# Designing a minibinder for an MpsC family protein

The target is the Na-translocating system protein MpsC family protein from Patulibacter sp. DM4.

Target sequence: MAWSPAPRTVARHAPPGLGCERCRVGARTRSGAKEIANGIAQIYKDSYGRGPEAIRVYNVRQDAVLCVLEGTHSAAERTQVEMGEARRVRETRVFVQTGRRASSCDVVAAATNRSVRGYVAGHDPVQDISTEFFLLDPDPAERS

Starting binder: MSSSEKYNKYSKKDKEEMKKFYKRLIKFFEEEMIKEKGKVRGEMAKKEAELYREALKEVEKALQ

The two are predicted to dock like this:
């Protein structure tokens, strides 16, 4: 099956003015990538006190959205990893991701105009990589 | 290594940032504990809050 268009790459920090909240774009998956990146990065900033250094949004055909976040650790978490507590950092990160599920799914649903039927998140504390995976309901326009 | 000794090599600024971060997490876990009361997730949040309360005490002692 052919790969969807390449995911949009956003700046290492959530850039100011990434897409107007009122903006409408024709391509459903492409039009939402900047909104998704900004919204997810803001949830991370609100939850941990800082956002990621980088976030990439991958559109997985018409089925899903994958966000990959890098450089997410606070100084405290880097210290915890140095102390040998990487497993603790991972567990905490996943726990918070799960607690923010509703907010994260709302960002994706608003940006894609699609319902989210599945959410899976993860964190690699050694490489400092987080994932946010959103499985979408079938597009009503495609079913008709 | 003793609880407080693991912080000896870190600056006061680093310890203050750890303190702030632990307080943020404790608040999150206390909220989750209430939201998920009676569920496994609520009990896990209670345990997480206790762990970070202990970590906060250790950092605060190291800041004295």
């Amino acid at each position: 099956m052919a790969w969807s268009p390449a995911p949009r790459t956003v700046a290492r920090h959530a850039p100011p003015g990434l897409g107007c909240e009122r903006c409408r774009v024709g391509a459903r998956t492409r039009s939402g990538a900047k909104e998704i990146a900004n919204g997810i990065a803001q949830i991370y900033k609100d939850s941990y006190g800082r956002g990621p250094e980088a976030i990439r949004v991958y559109n997985v055909r018409q089925d899903a959205v994958l966000c990959v976040l890098e450089g997410t650790h606070s100084a405290a978490e880097r210290t915890q990893v140095e102390m040998g507590e990487a497993r603790r950092v991972r567990e905490t990160r996943v726990f918070v991701q799960t607690g923010r599920r509703a907010s994260s799914c709302d960002v994706v649903a608003a940006a894609t105009n699609r319902s989210v039927r599945g959410y899976v998140a993860g964190h690699d504390p050694v490489q400092d990589i987080s994932t946010e995976f959103f499985l979408l309901d079938p597009d009503p326009a495609e079913r008709s | 290594m003793s609880s407080s000794e693991k912080y000896n090599k870190y600056s006061k600024k680093d310890k203050e940032e750890m303190k702030k971060f632990y307080k943020r997490l404790i608040k999150f876990f206390e909220e989750e504990m209430i939201k998920e009361k009676g569920k496994v997730r609520g009990e896990m949040a209670k345990k997480e809050a206790e762990l970070y309360r202990e970590a906060l005490k250790e950092v605060e002692k190291a800041l004295q």

All structures and binding effects here are model predictions, not experimental findings.

## Candidate 1

What happens when the starting binder takes F to H at position 21, M to Q at position 44 and Y to N at position 52?

Prediction: Affinity is higher, and this becomes the running best. Binder H21 touches fewer residues than phenylalanine but hydrogen-bonds to target Q80, replacing the bond from binder Y52. The smaller N52 only grazes target R88, while binder Q44 keeps methionine's contact with target F95. No single mutation can take the credit.

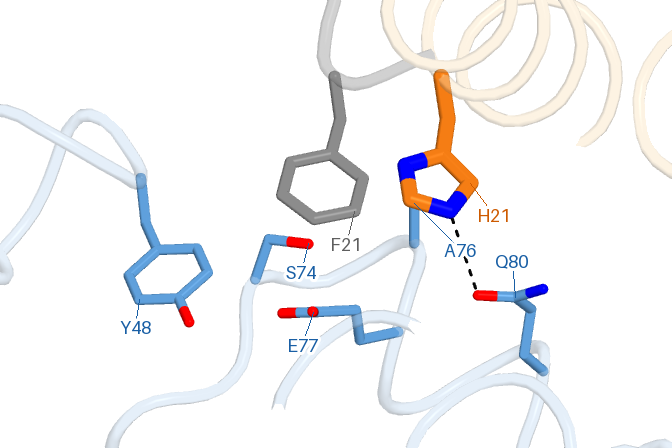
F to H at position 21 near target Y48, A76 and Q80, with the old side chain gray, the new one orange and target residues blue. Each close-up shows one of several predicted models, with close polar atoms joined by dashes; the discussion ignores those that don't recur across predictions.

## Candidate 2

What does F to Y at position 28, in the binder's first helix, do?

Prediction: It gives higher affinity and is carried forward. Either ring lies against target F95 and V96. The added hydroxyl finds no clear partner, so the contacts leave the gain unexplained.

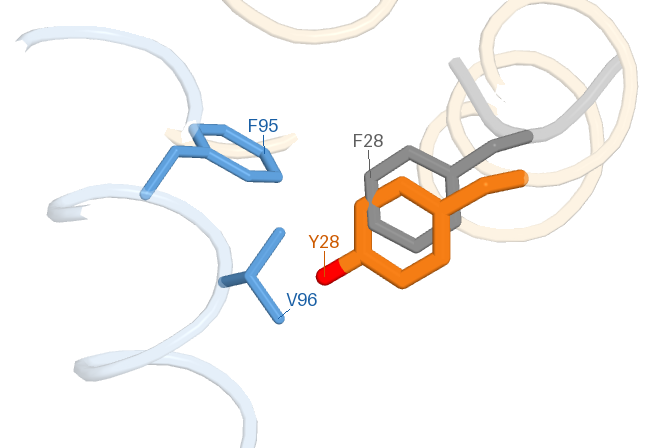
F to Y at position 28, beside target F95 and V96.

## Candidate 3

How does the running best respond to Y to M at position 7, H to L at position 21, Y to M at position 28 and E to N at position 48?

Prediction: Affinity is much lower. Binder M7 still meets target M83, but leucine cannot hydrogen-bond to target Q80, and binder M28 loses target F95. These losses may outweigh any relief from removing binder E48's negative charge near target E91.

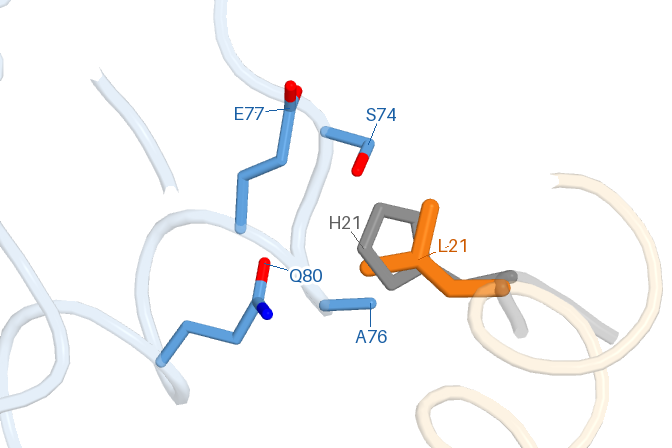
H to L at position 21, with target A76 and Q80.

## Candidate 4

What follows from R to Y at position 41, Q to M at position 44 and L to F at position 51, all in the second helix?

Prediction: Much lower affinity. Binder Y41 keeps arginine's hydrogen bond to the target F95 backbone and also reaches T98 and G99. Binder M44 stays on target F95, and binder F51 leans on target R88. However, binder Y28 and E32 lose F95, suggesting that the new contacts displace useful ones.

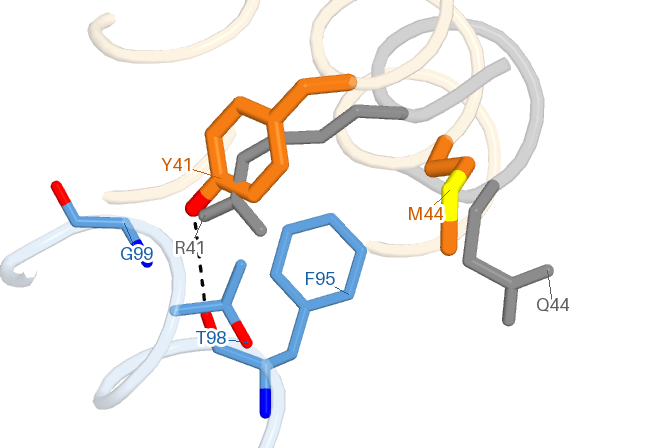
R to Y at position 41 and Q to M at position 44, near target F95, T98 and G99.

## Candidate 5

What is the effect of R to L at position 24, F to Y at position 29, E to Q at position 48 and L to R at position 51?

Prediction: Affinity is about the same, so the running best stands. Binder Y29 gains a hydrogen bond to target T92, while binder L24 loses one to the target Y48 backbone. Binder Q48 removes a like charge near target E91. Binder R51 forms a salt bridge with E91 but sits near the positive target R88. Gains and losses may cancel.

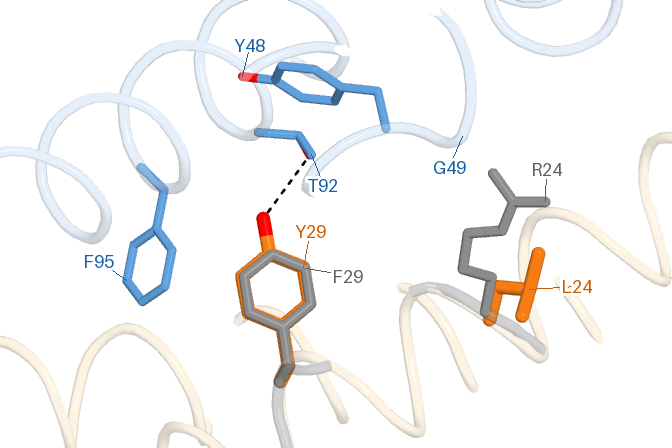
F to Y at position 29 and R to L at position 24, with target Y48, T92 and F95.

## Candidate 6

How does the binder fare with H to I at position 21, L to T at position 51 and N to I at position 52?

Prediction: Affinity is far lower, and the binder cannot be placed reliably. Isoleucine cannot supply binder H21's hydrogen bond to target Q80, and all the new side chains are beta-branched, which can strain helices. Both explanations are tentative.

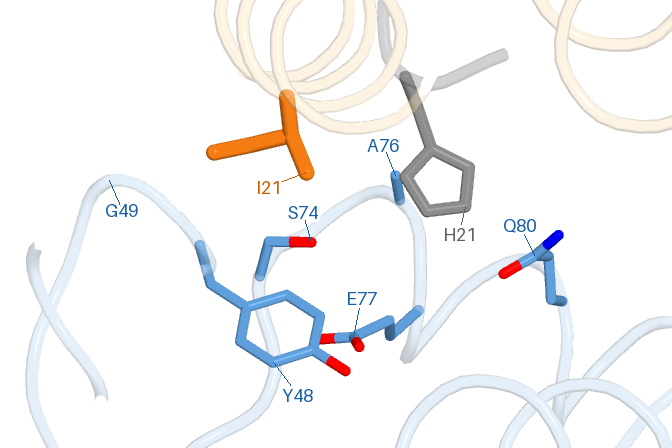
H to I at position 21, with target A76, E77 and Q80.

## Candidate 7

What does D to R at position 14, in the first helix, do alone?

Prediction: Affinity is essentially unchanged, and the mutation is set aside. Aspartate has no lasting target contact, whereas arginine hydrogen-bonds to target T79 and forms a salt bridge with E82. Such bonds may only repay the cost of displacing water.

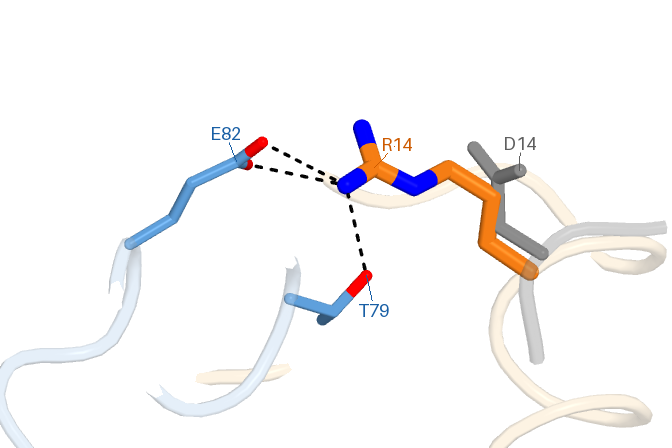
D to R at position 14, beside target T79 and E82.

## Candidate 8

What comes of K to I at position 6, Y to F at position 10 and R to L at position 24?

Prediction: Affinity is much lower. The binder shifts, and its L24 settles against target S47 and Y48. In the binder's opening loop, I6 loses lysine's salt bridge to target E85, and F10 loses target E82 and M83. Binder H21 trades its bond to target Q80 for S74. Since L24 is tolerated in candidate 5, the loop mutations are likelier causes.

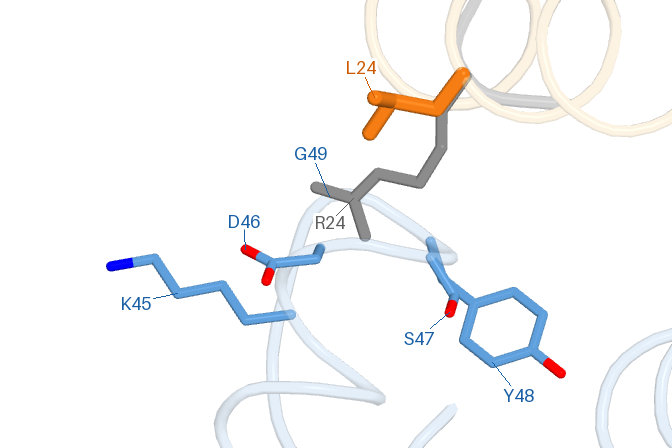
R to L at position 24 near target S47 and Y48, with the old binder laid onto the new pose.

## Candidate 9

Where do M to I at position 18, E to L at position 32 and R to Y at position 41 lead?

Prediction: To far lower affinity. Binder I18 keeps target A76 and T79, but binder L32 only brushes target F95. Binder Y41 again extends to target T98 and G99, and binder Y28 again loses F95. The echo of candidate 4 suggests that tyrosine at 41 disturbs this patch.

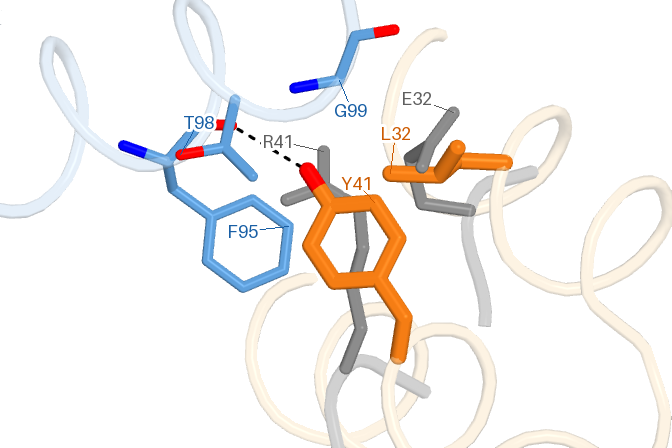
R to Y at position 41 and E to L at position 32, around target F95, T98 and G99.

## Candidate 10

What happens with K to L at position 6, Y to W at position 22 and L to V at position 51?

Prediction: Affinity comes out much lower. Binder W22 reaches target A76 and binder V51 meets target R88, but binder H21 loses its bond to target Q80. Binder L6 touches target M83 without bridging to E85, and binder Y7 and Y10 leave M83. As in candidate 8, replacing the lysine may unsettle the loop.

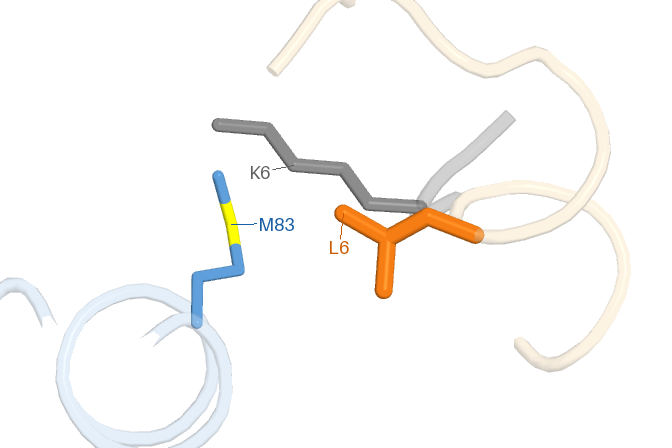
K to L at position 6 beside target M83, with the old binder laid onto the new pose.

## Candidate 11

How do Y to F at position 7, H to K at position 21 and Y to I at position 22 affect binding?

Prediction: The result is far lower affinity. Binder F7 keeps target M83, while binder I22 gives up only faint contacts. Binder K21 lies along target A76 and E77 without bonding to Q80. Leucine, isoleucine and lysine at 21 all accompany large drops, pointing to histidine's value, though none is tested alone.

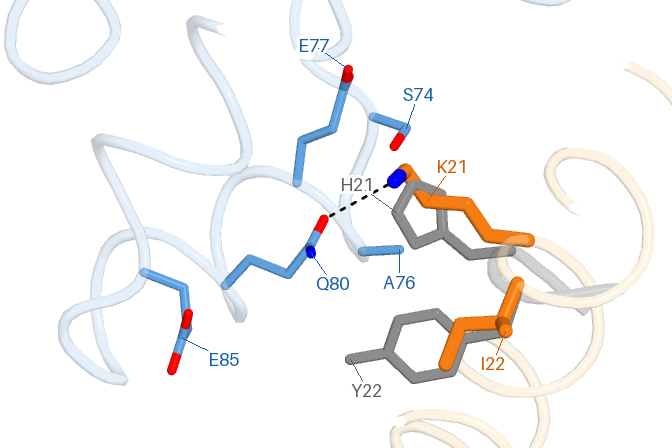
H to K at position 21 and Y to I at position 22, near target A76, E77 and Q80.

## Candidate 12

What results from Y to F at position 10, R to K at position 24 and E to N at position 32?

Prediction: Affinity hardly moves, and nothing is carried forward. Binder F10 loses the hydrogen bond to target E82 but still covers T79, E82 and M83, so the ring seems to matter more than the hydroxyl. Binder K24 lets go of target Y48, and binder N32 retains target F95.

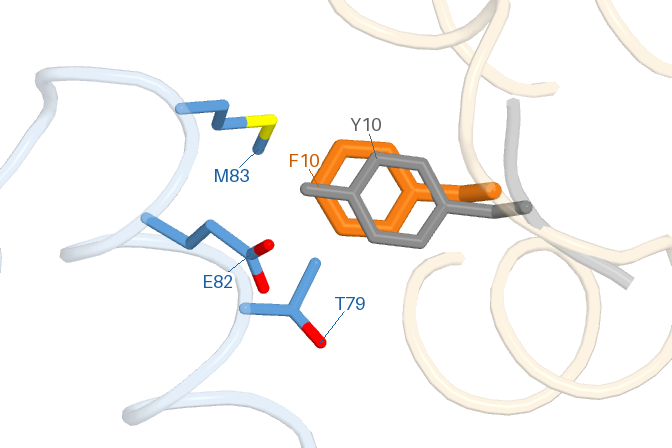
Y to F at position 10, with target T79, E82 and M83.

## Candidate 13

How does the running best take E to L at position 17, F to Y at position 29, E to N at position 32 and R to A at position 41?

Prediction: Affinity is lower. Binder L17 only skims target A75 and A76. Binder Y29 bonds to target T92 and binder N32 touches target F95, as in earlier neutral candidates. The likeliest cause is binder A41, too short to keep arginine's bond to the F95 backbone.

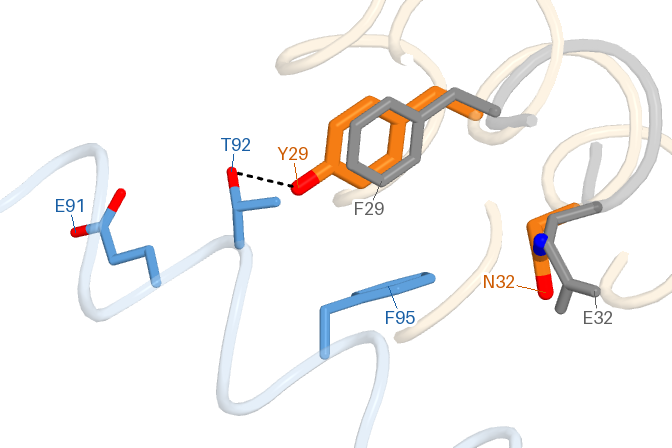
F to Y at position 29 and E to N at position 32, near target T92 and F95.

## Candidate 14

What about D to R at position 14, M to L at position 18, V to P at position 40 and A to S at position 55?

Prediction: Affinity is higher, making this the running best. Binder R14 engages target T79 and E82, and binder L18 preserves methionine's contacts with target A76 and T79. The hydroxyl of binder S55 adds a hydrogen bond to target R88, while binder P40 stays off the target. R14 alone is neutral, so the gain probably depends on the other mutations.

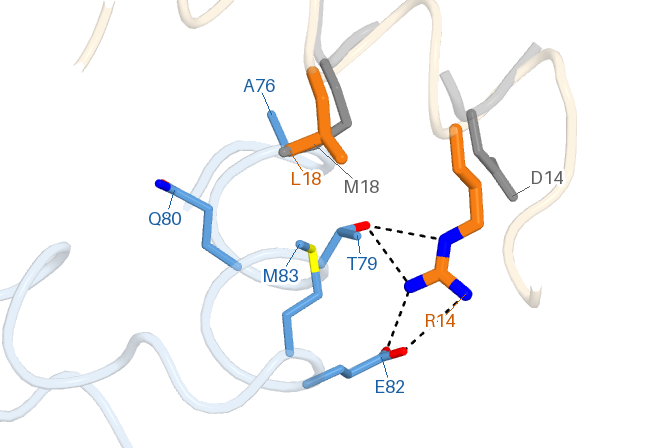
M to L at position 18 and D to R at position 14, with target A76, T79 and E82.

## Candidate 15

What does A to V at position 45, in the second helix, do?

Prediction: This mutation alone gives lower affinity. Valine presses against target F95, which alanine only grazes, but binder Y28 and E32 lose that ring. The extra bulk appears to crowd out better partners.

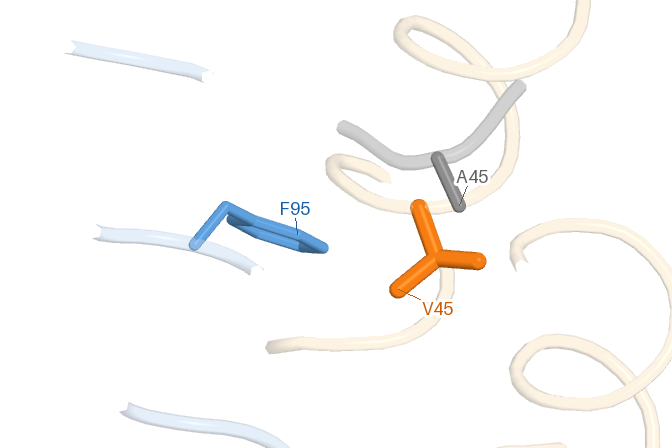
A to V at position 45, beside target F95.

## Candidate 16

What happens with only R to K at position 24?

Prediction: Affinity stays about level, and arginine remains. Lysine loses the hydrogen bond to the target S47 backbone and most contact with target Y48, suggesting that these interactions contribute little.

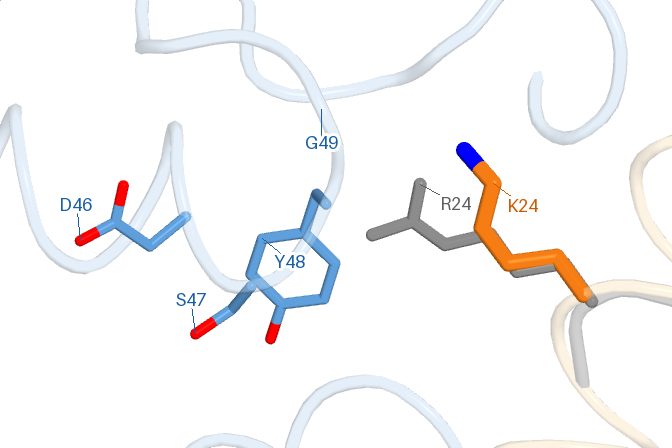
R to K at position 24, near target S47 and Y48.

## Candidate 17

What follows from Y to V at position 22, R to H at position 24, F to L at position 29 and N to L at position 52?

Prediction: Affinity is much lower, and the binder docks differently. Its V22 meets target M83, and its H24 has no lasting partner. Binder L29 abandons target T92 and F95, while binder L52 exchanges a hydrogen bond to target R88 for contact with A76 and Q80. Losing the ring at 29 or the amide at 52 may undo the original fit.

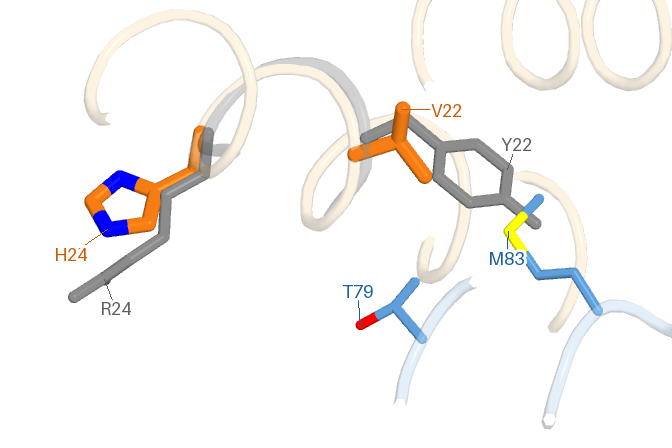
R to H at position 24 and Y to V at position 22 with target T79 and M83, the old binder laid onto the new pose.

## Candidate 18

How does the binder handle R to A at position 24, E to D at position 32 and L to Y at position 51?

Prediction: Affinity is similar, leaving the running best in place. Binder A24 loses target S47 and Y48, the shorter binder D32 scarcely reaches target F95, and binder Y51 rests on target R88 as leucine does. These positions appear forgiving.

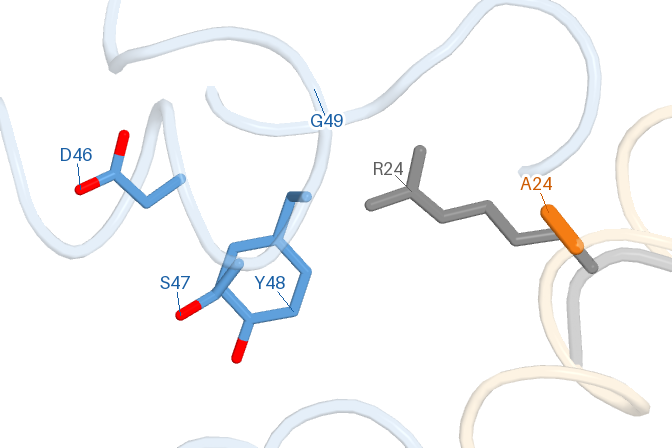
R to A at position 24, near target S47 and Y48.

## Candidate 19

What is the effect of Y to M at position 7, Y to R at position 10 and L to M at position 18?

Prediction: Lower affinity. Binder M18 keeps target A76 and T79, but binder M7 and R10 leave the target, and binder K6 loses target M83 and E85. The loop's aromatic rings probably help hold it against M83.

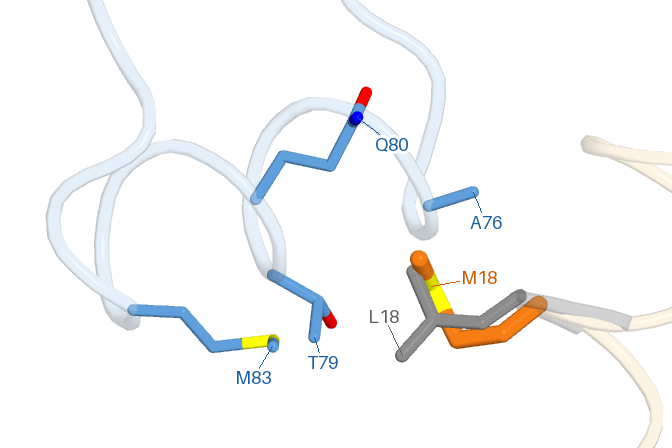
L to M at position 18, with target A76 and T79.

## What this target wants

Candidate 14, which also carries the mutations of candidates 1 and 2, is the best overall. Its predicted affinity is far higher than the starting binder's, and its interface is modelled with confidence.

Final binder: MSSSEKYNKYSKKRKEELKKHYKRLIKYFEEEMIKEKGKPRGEQAKKEAELNRESLKEVEKALQ

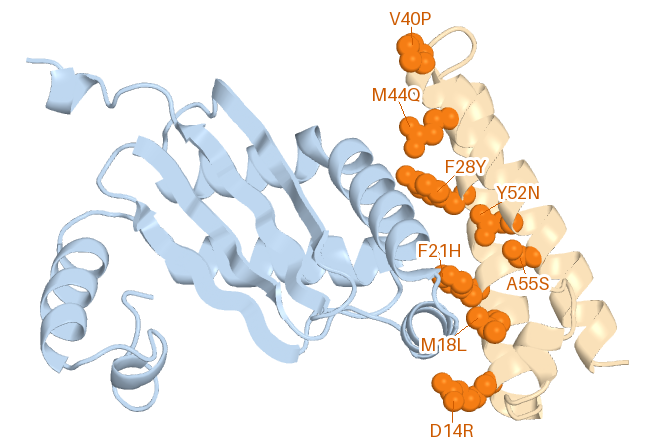
The final complex, with the target pale blue, the binder pale orange and side chains that differ from the start as orange spheres.

The predictions favor aromatic rings at binder positions 28 and 29 against target T92, F95 and V96, with tyrosine preferred at 28. They also favor arginine at binder position 41, bonding to the target F95 backbone, and a small alanine at 45.

Elsewhere, support comes mostly from combined mutations. It favors binder H21 bonding to target Q80, a nonpolar residue at binder position 18 over target A76 and T79, and small polar residues at binder positions 52 and 55 facing target R88. The binder's loop does best with K6 paired to target E85 and rings at 7 and 10 against target M83.

Binder positions 24, 32 and 51 tolerate several side chains, and extra polar bonds alone do not ensure higher predicted affinity. The predictions argue against stripping the loop of its lysine or rings, replacing binder H21, or crowding target F95 with valine at binder position 45 or tyrosine at 41.